Point mutations in a minibinder against a MerR family transcriptional regulator

The target was a MerR family transcriptional regulator with the sequence: MRIGELAQASAVSRDTLRFYEQRGLIAAQRSANGYRDYPPEMVQLVLYIKTAQRLGFTLGEIGDSVAALWNAPDPDNAVAQLLRDKLQLIETRMRELDALRQELQLRLGQACPLNP

The starting design was a 75-residue minibinder with the sequence: SLEERRRQALLQFKYQAFVQYLVIAMMDKDDEHAEAAIGNARKAISKLAPGARRFRSRELSEFIRRYEEKRRARQ

Predicted complex (target, then binder):
């Protein structure tokens, strides 16, 4: 399929697909007349990248996860571990944001209107 | 139940990850990893609720058909 058909089927822009290709996450072949041609199974790869990005994975982490699965002795556990590691990172970020929220609340209390 | 919804969501994500792995193995012409990806995708499907299991089984069968066609064309 052409890049426009892939974009429509996966609900992403052509620019997004070119960015994924530039990052090595997807690949096109050249047809005999020089057009970019994507196999139909590429739709599922793009949909996976979209899903992983929505879960907070960077494109770099998505690429690294491929290598991790490739070499894993227990691939089923490797997928679960990928999600557990991301969750732990998110929980750490939540604690950091909560500390920042508390700091801002204290500073707003120090900016009390008794001393405008 | 909430616990069963969480379990089904994880199984769906595992299936998607192994289909993505299958696609990559197909592009790299790596039959060992392609067969491993198929096996792991089937394992995730076997634990899905019946409606999702039927849908994903049909979808995976199409990927396997395409894989087998490409493998034969390399002979």

All structures and binding outcomes described here were predicted by computation, and none was measured in an experiment.

The starting design served as the initial reference, the best design so far, on which each mutation was made and against which it was judged. V19A was strongly disfavored by the calculation. Val19, in the binder's first helix, had rested against Gln44 of the target, and with alanine there the binder could not be placed with confidence. Alanine lacks the two methyl branches of valine, so it was probably too small to maintain this contact.

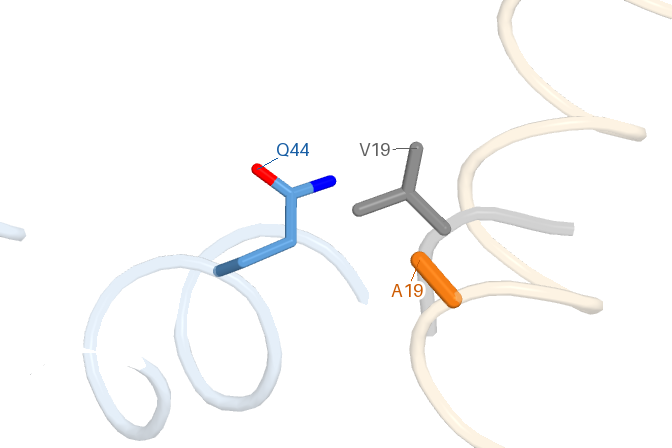
V19A beside target Gln44, with the old side chain in gray, the new one in orange and the target in blue. Each close-up shows one of several predicted models, with close polar atoms joined by dashes; the text follows the consensus of the predictions, so the two can differ.

H33R, in the second helix, was predicted to weaken binding greatly. The binder's His33 had lain against target Trp70 and formed a hydrogen bond to its backbone, whereas the arginine design gave no reliable complex. A compact ring may meet both requirements more easily than a long, flexible, charged side chain.

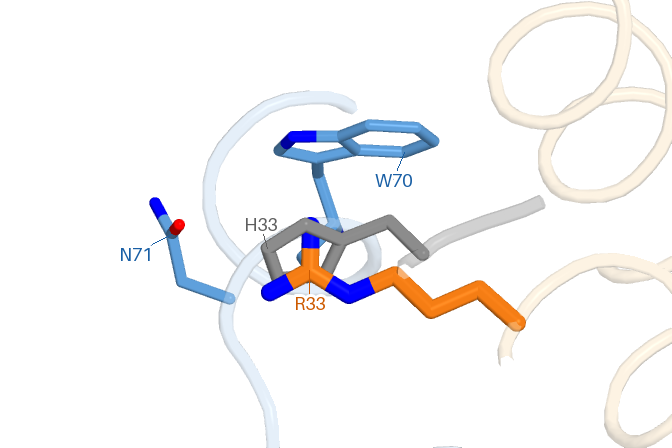
H33R with target residues Trp70 and Asn71.

With F63R, in the third helix, predicted binding was sharply reduced. Phe63 of the binder had covered Glu41 and Gln44 of the target. Although arginine could in principle pair with the glutamate, no dependable binding mode emerged, which suggested that the broad aromatic surface was worth more here than a complementary charge.

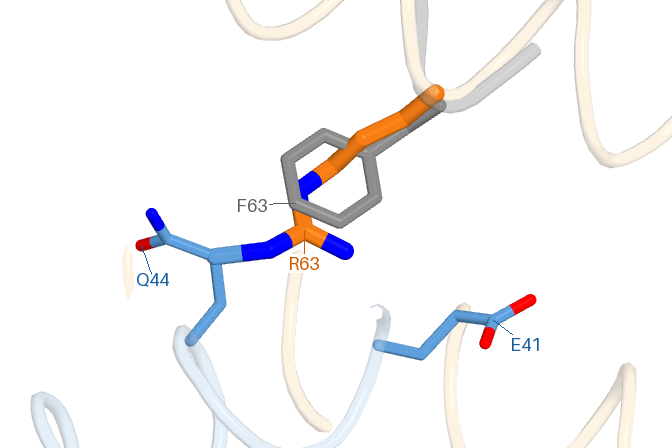
F63R with target residues Glu41 and Gln44.

The R66L design was far inferior by the score. Arg66, also in the binder's third helix, had touched target Pro40, and the position of the mutated binder was uncertain. That modest contact did not readily explain so large a loss.

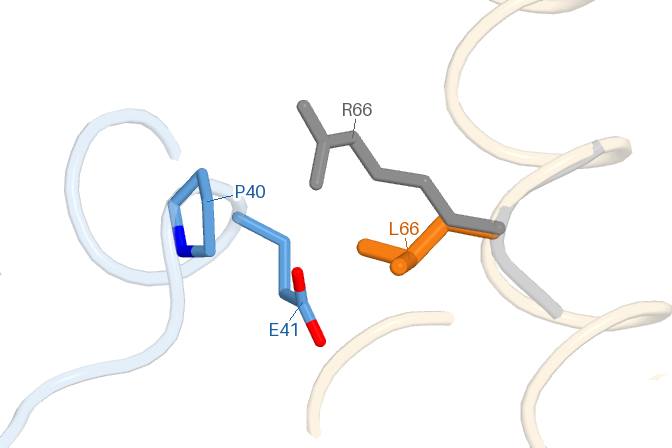
R66L, overlaid on the reference pose, near target Pro40 and Glu41.

F13E was predicted to impair binding severely. In the reference, Phe13 of the first helix sat in a largely hydrophobic patch formed by target Tyr48, Thr51, Leu55, Val79 and Leu83. The glutamate design had no well-defined placement, as might be expected when a large nonpolar ring gives way to a charge that is costly to bury.

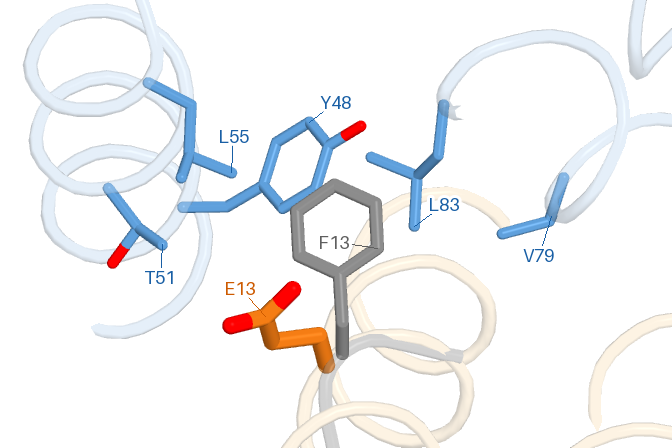
F13E, overlaid on the reference pose, among target Tyr48, Thr51, Leu55, Val79 and Leu83.

The calculation heavily disfavored D30M. Asp30 lay in the loop between the binder's first two helices, where it met target Trp70, and methionine left the complex unresolved. Aspartate often stabilizes turns and the starts of helices, so the mutation may have disturbed the loop's shape even though it offered the tryptophan a more hydrophobic partner.

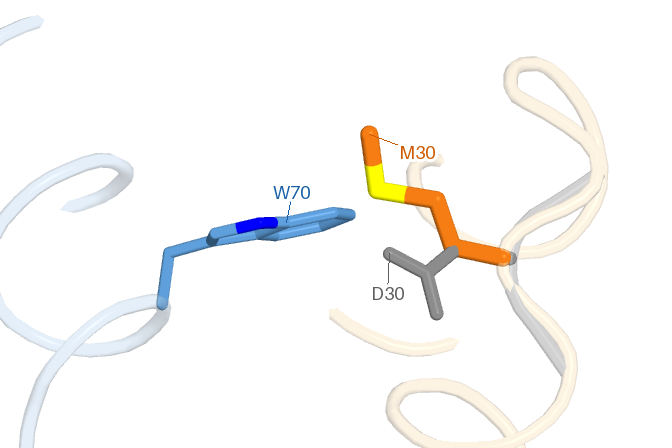
D30M, overlaid on the reference pose, beside target Trp70.

Predicted binding was greatly reduced by H33F, and no trustworthy arrangement of the two chains was obtained. Phenylalanine preserved a flat ring at this binder position, but its side chain could not reproduce the hydrogen bond from His33 to the backbone of target Trp70. Taken with the arginine result, this suggested that the site suited a ring that was both compact and polar.

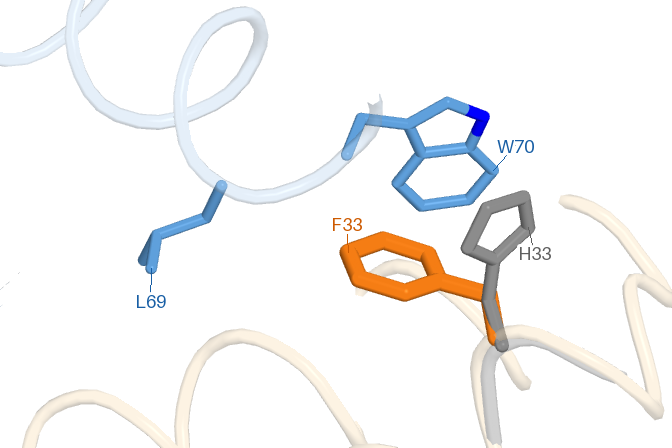
H33F, overlaid on the reference pose, with target Leu69 and Trp70.

K43Q was inferior to the reference by the score. Lys43, in the binder's second helix, had only grazed target Asp76, yet the glutamine design could not be positioned reliably. Removing a positive charge near the aspartate may have cost some electrostatic attraction, although so marginal a contact gave little support for any explanation.

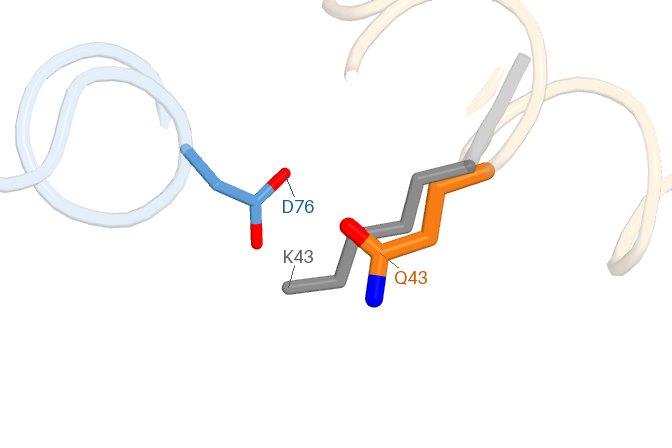
K43Q with target Asp76.

D28K was predicted to strengthen binding. Asp28, at the end of the binder's first helix, had scarcely reached target Trp70, whereas Lys28 lay against it. The long methylene chain of lysine can cover part of an indole ring, and its positive charge is generally better suited to an aromatic face than a carboxylate is. Either property may have contributed. This design became the reference, and Lys28 was carried forward.

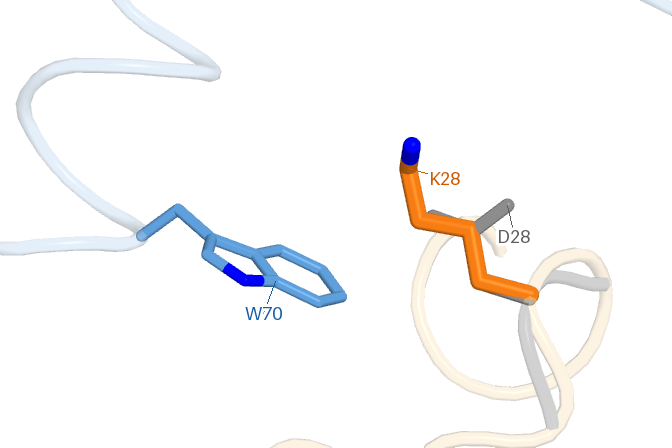
D28K with target Trp70.

On the new reference, F18Y was strongly disfavored by the calculation. Phe18 of the first helix had nestled against target Pro75, Asp76 and Val79, and the tyrosine design yielded no convincing complex. The two residues differ only by a hydroxyl group, so the site probably lacked either the room or a hydrogen-bonding partner for a polar group at the tip of the ring.

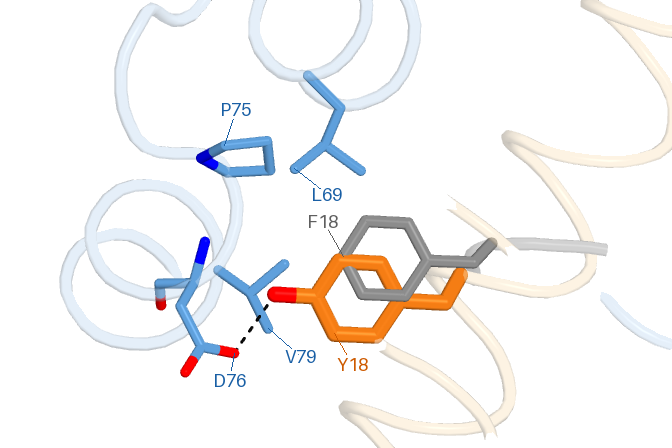
F18Y with target Leu69, Pro75, Asp76 and Val79.

I24M left predicted binding essentially unchanged. Ile24, in the binder's first helix, contacted target Val66 and Trp70 in the reference, while Met24 retained only Val66. The position appeared to tolerate another hydrophobic side chain of similar size, but the mutation offered no advantage and was not kept.

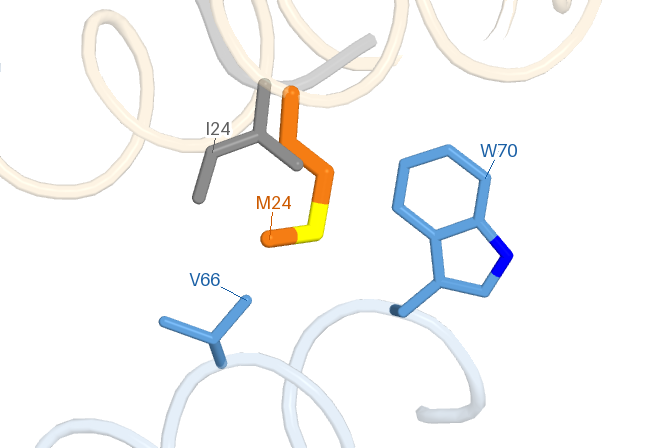
I24M with target Val66 and Trp70.

F18K was predicted to weaken binding substantially. The mutation removed the binder's ring from target Pro75, Asp76 and Val79, and the resulting pose was too uncertain to assign new contacts. Any attraction between lysine and the aspartate apparently failed to compensate. Both substitutions at position 18 thus pointed to a need for a fully nonpolar side chain.

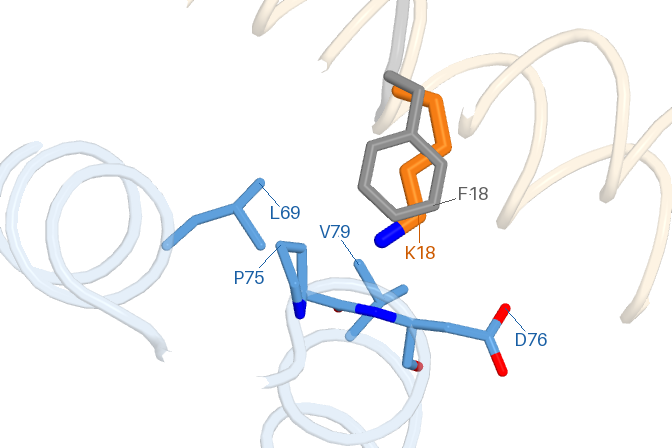
F18K, overlaid on the reference pose, with target Leu69, Pro75, Asp76 and Val79.

H33R, now made in the design containing Lys28, was inferior by the score, though by a smaller margin than before. In this reference, the binder's His33 lay against target Trp70 and was hydrogen-bonded to both its backbone and its side chain. Arg33 preserved the packing and the backbone bond but lost the bond to the side chain. Reaching the backbone was therefore not sufficient, and the particular geometry of histidine seemed to matter.

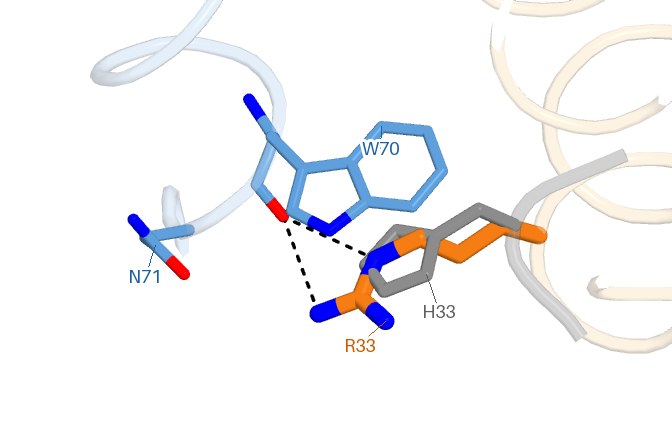
H33R in the Lys28 background, with target Trp70 and Asn71.

Q20L was predicted to impair binding greatly. Gln20, in the binder's first helix, had contacted target Leu45 and Tyr48. Leu20 kept both partners and also reached target Val66, so the contacts alone did not account for the loss. One possibility was that the branched leucine fitted poorly in a confined space and hindered the close approach of the helices.

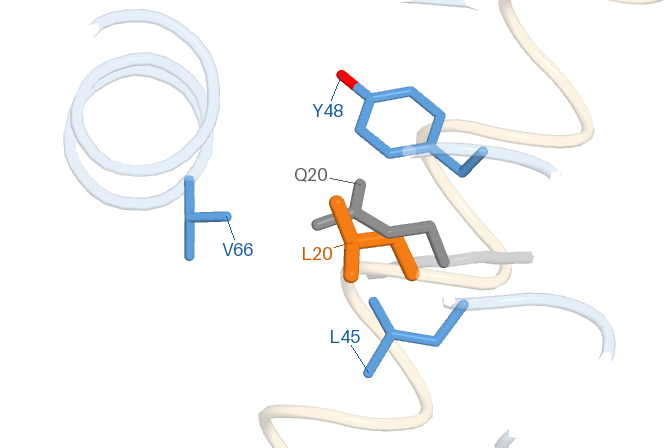
Q20L with target Leu45, Tyr48 and Val66.

With Q20A, predicted binding was greatly improved. Ala20 still touched target Leu45 and Tyr48, as glutamine had, and the surrounding interface shifted. The binder's Ile24 gained a contact with target Leu45, and its Met27 gained one with target Ala27, while a salt bridge that the reference had formed between binder Arg66 and target Glu41 was lost. Because leucine and alanine are both nonpolar but had opposite effects, small size was the likely advantage, allowing the first helix to settle more closely onto the target. The design with Ala20 and Lys28 became the reference.

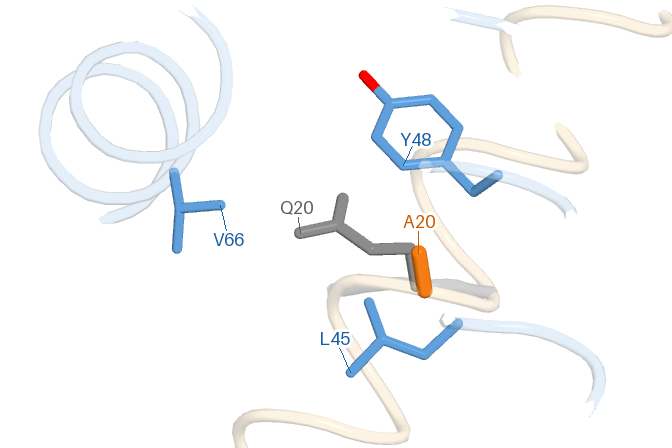
Q20A with target Leu45, Tyr48 and Val66.

The calculation favored Y21L. Tyr21 of the binder's first helix had leaned on target Leu69 and Trp70, whereas Leu21 met only Leu69, and binder Ile24 also lost its contact with target Val66. The gain was thus not explained by added contacts. The smaller aliphatic side chain may have fitted better against the target leucine, or avoided partial burial of a hydroxyl group. Leu21 joined Ala20 and Lys28 in the reference.

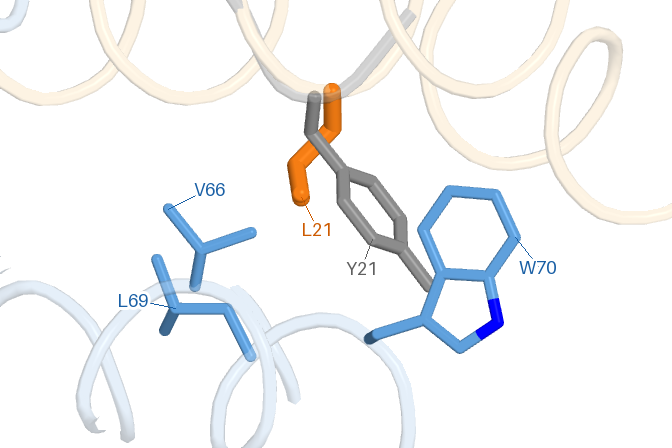
Y21L with target Val66, Leu69 and Trp70.

The M27W design was about equal to the reference by the score. Met27, near the end of the binder's first helix, had contacted target Ala27, a loop residue, and target Met42. Trp27 kept the alanine contact and exchanged Met42 for target Ile26. The larger ring seemed to trade one nonpolar contact for another, and methionine was retained.

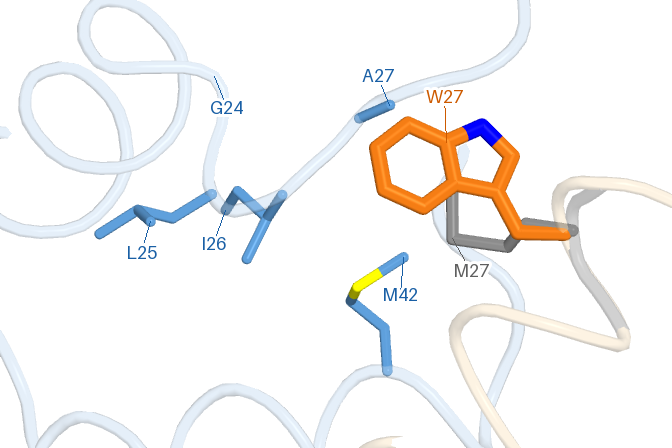
M27W with target Gly24, Leu25, Ile26, Ala27 and Met42.

M27V made no appreciable difference to predicted binding. The shorter binder side chain no longer reached target Ala27 and only brushed target Pro39 and Met42. Since neither enlarging nor shortening this residue mattered much, its contacts probably contributed little, and the reference was left as it stood.

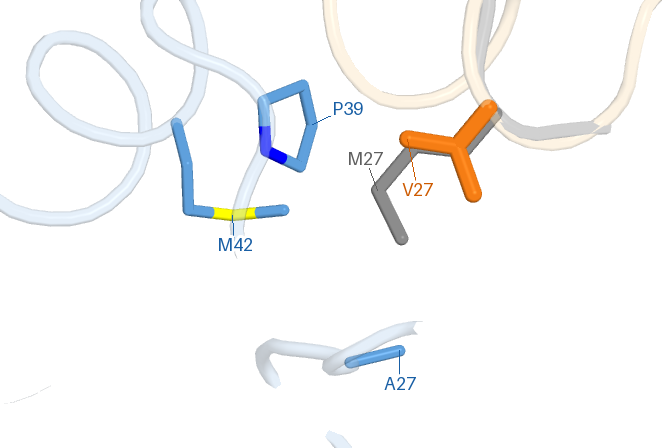
M27V with target Ala27, Pro39 and Met42.

V19I was neither favored nor disfavored by the calculation. The binder's Ile19 rested on target Gln44 just as valine had. Set beside the large loss with alanine, this suggested that a branched side chain the size of valine was sufficient and that an extra carbon added nothing. Val19 was kept.

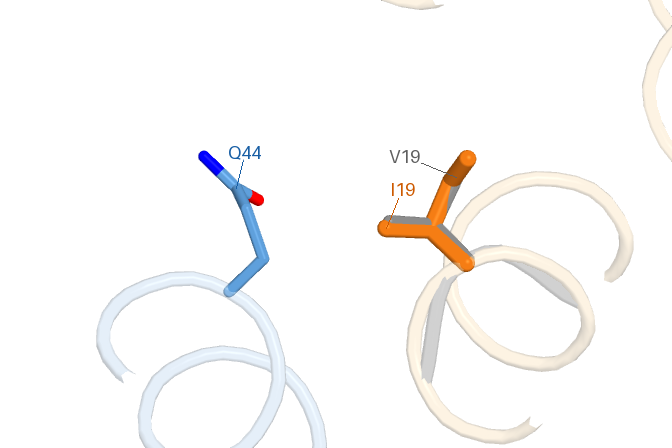
V19I with target Gln44.

The best design overall carried Q20A, Y21L and D28K. It was far superior to the starting design by the score, and its interface was predicted with confidence. Its sequence was: SLEERRRQALLQFKYQAFVALLVIAMMKKDDEHAEAAIGNARKAISKLAPGARRFRSRELSEFIRRYEEKRRARQ

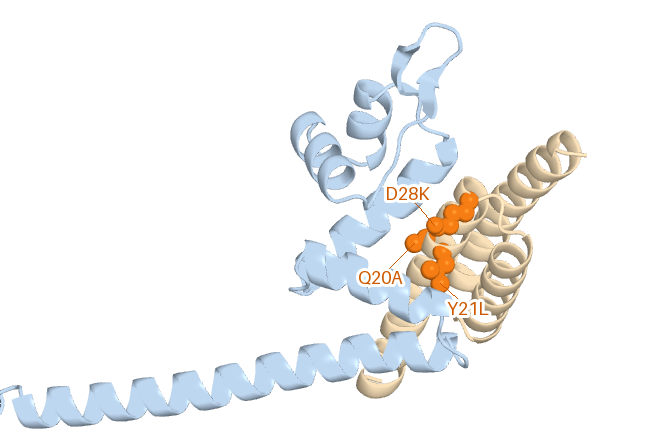
The whole final complex, with the target in pale blue, the binder in pale orange and the side chains changed by Q20A, Y21L and D28K as orange spheres.

Overall, the predictions favored a binder whose first helix presented a closely fitted, mostly nonpolar face to the target's helices. Phenylalanine was preferred at binder position 13, in the patch around target Tyr48, Leu55 and Leu83, and at position 18, against target Pro75, Asp76 and Val79. Position 20 called for a small residue, alanine, facing target Tyr48, and position 21 did better with leucine than with tyrosine against target Leu69. Valine or isoleucine served at position 19, while positions 24 and 27 accepted the hydrophobic alternatives tried. Binder Gln16 also formed hydrogen bonds to target Thr51 and the backbone of target Leu47 in the final model, although its contribution was not tested.

Around target Trp70, the predictions favored lysine at binder position 28, aspartate in the loop at 30 and a hydrogen-bonding histidine at 33. In the third helix they favored Phe63 against target Glu41 and Gln44, with binder Lys70, which was never varied, forming a salt bridge to the same glutamate. The changes to avoid were charged residues in place of the interface phenylalanines, a hydroxyl on Phe18, alanine at 19, a bulky side chain at 20, methionine at 30, and arginine or phenylalanine at 33. The neutral replacements tried for binder Lys43 and Arg66 were also disfavored in the starting design, for less clear reasons. Against this target, the size and fit of a side chain appeared to be a better guide to predicted binding than how many residues it touched.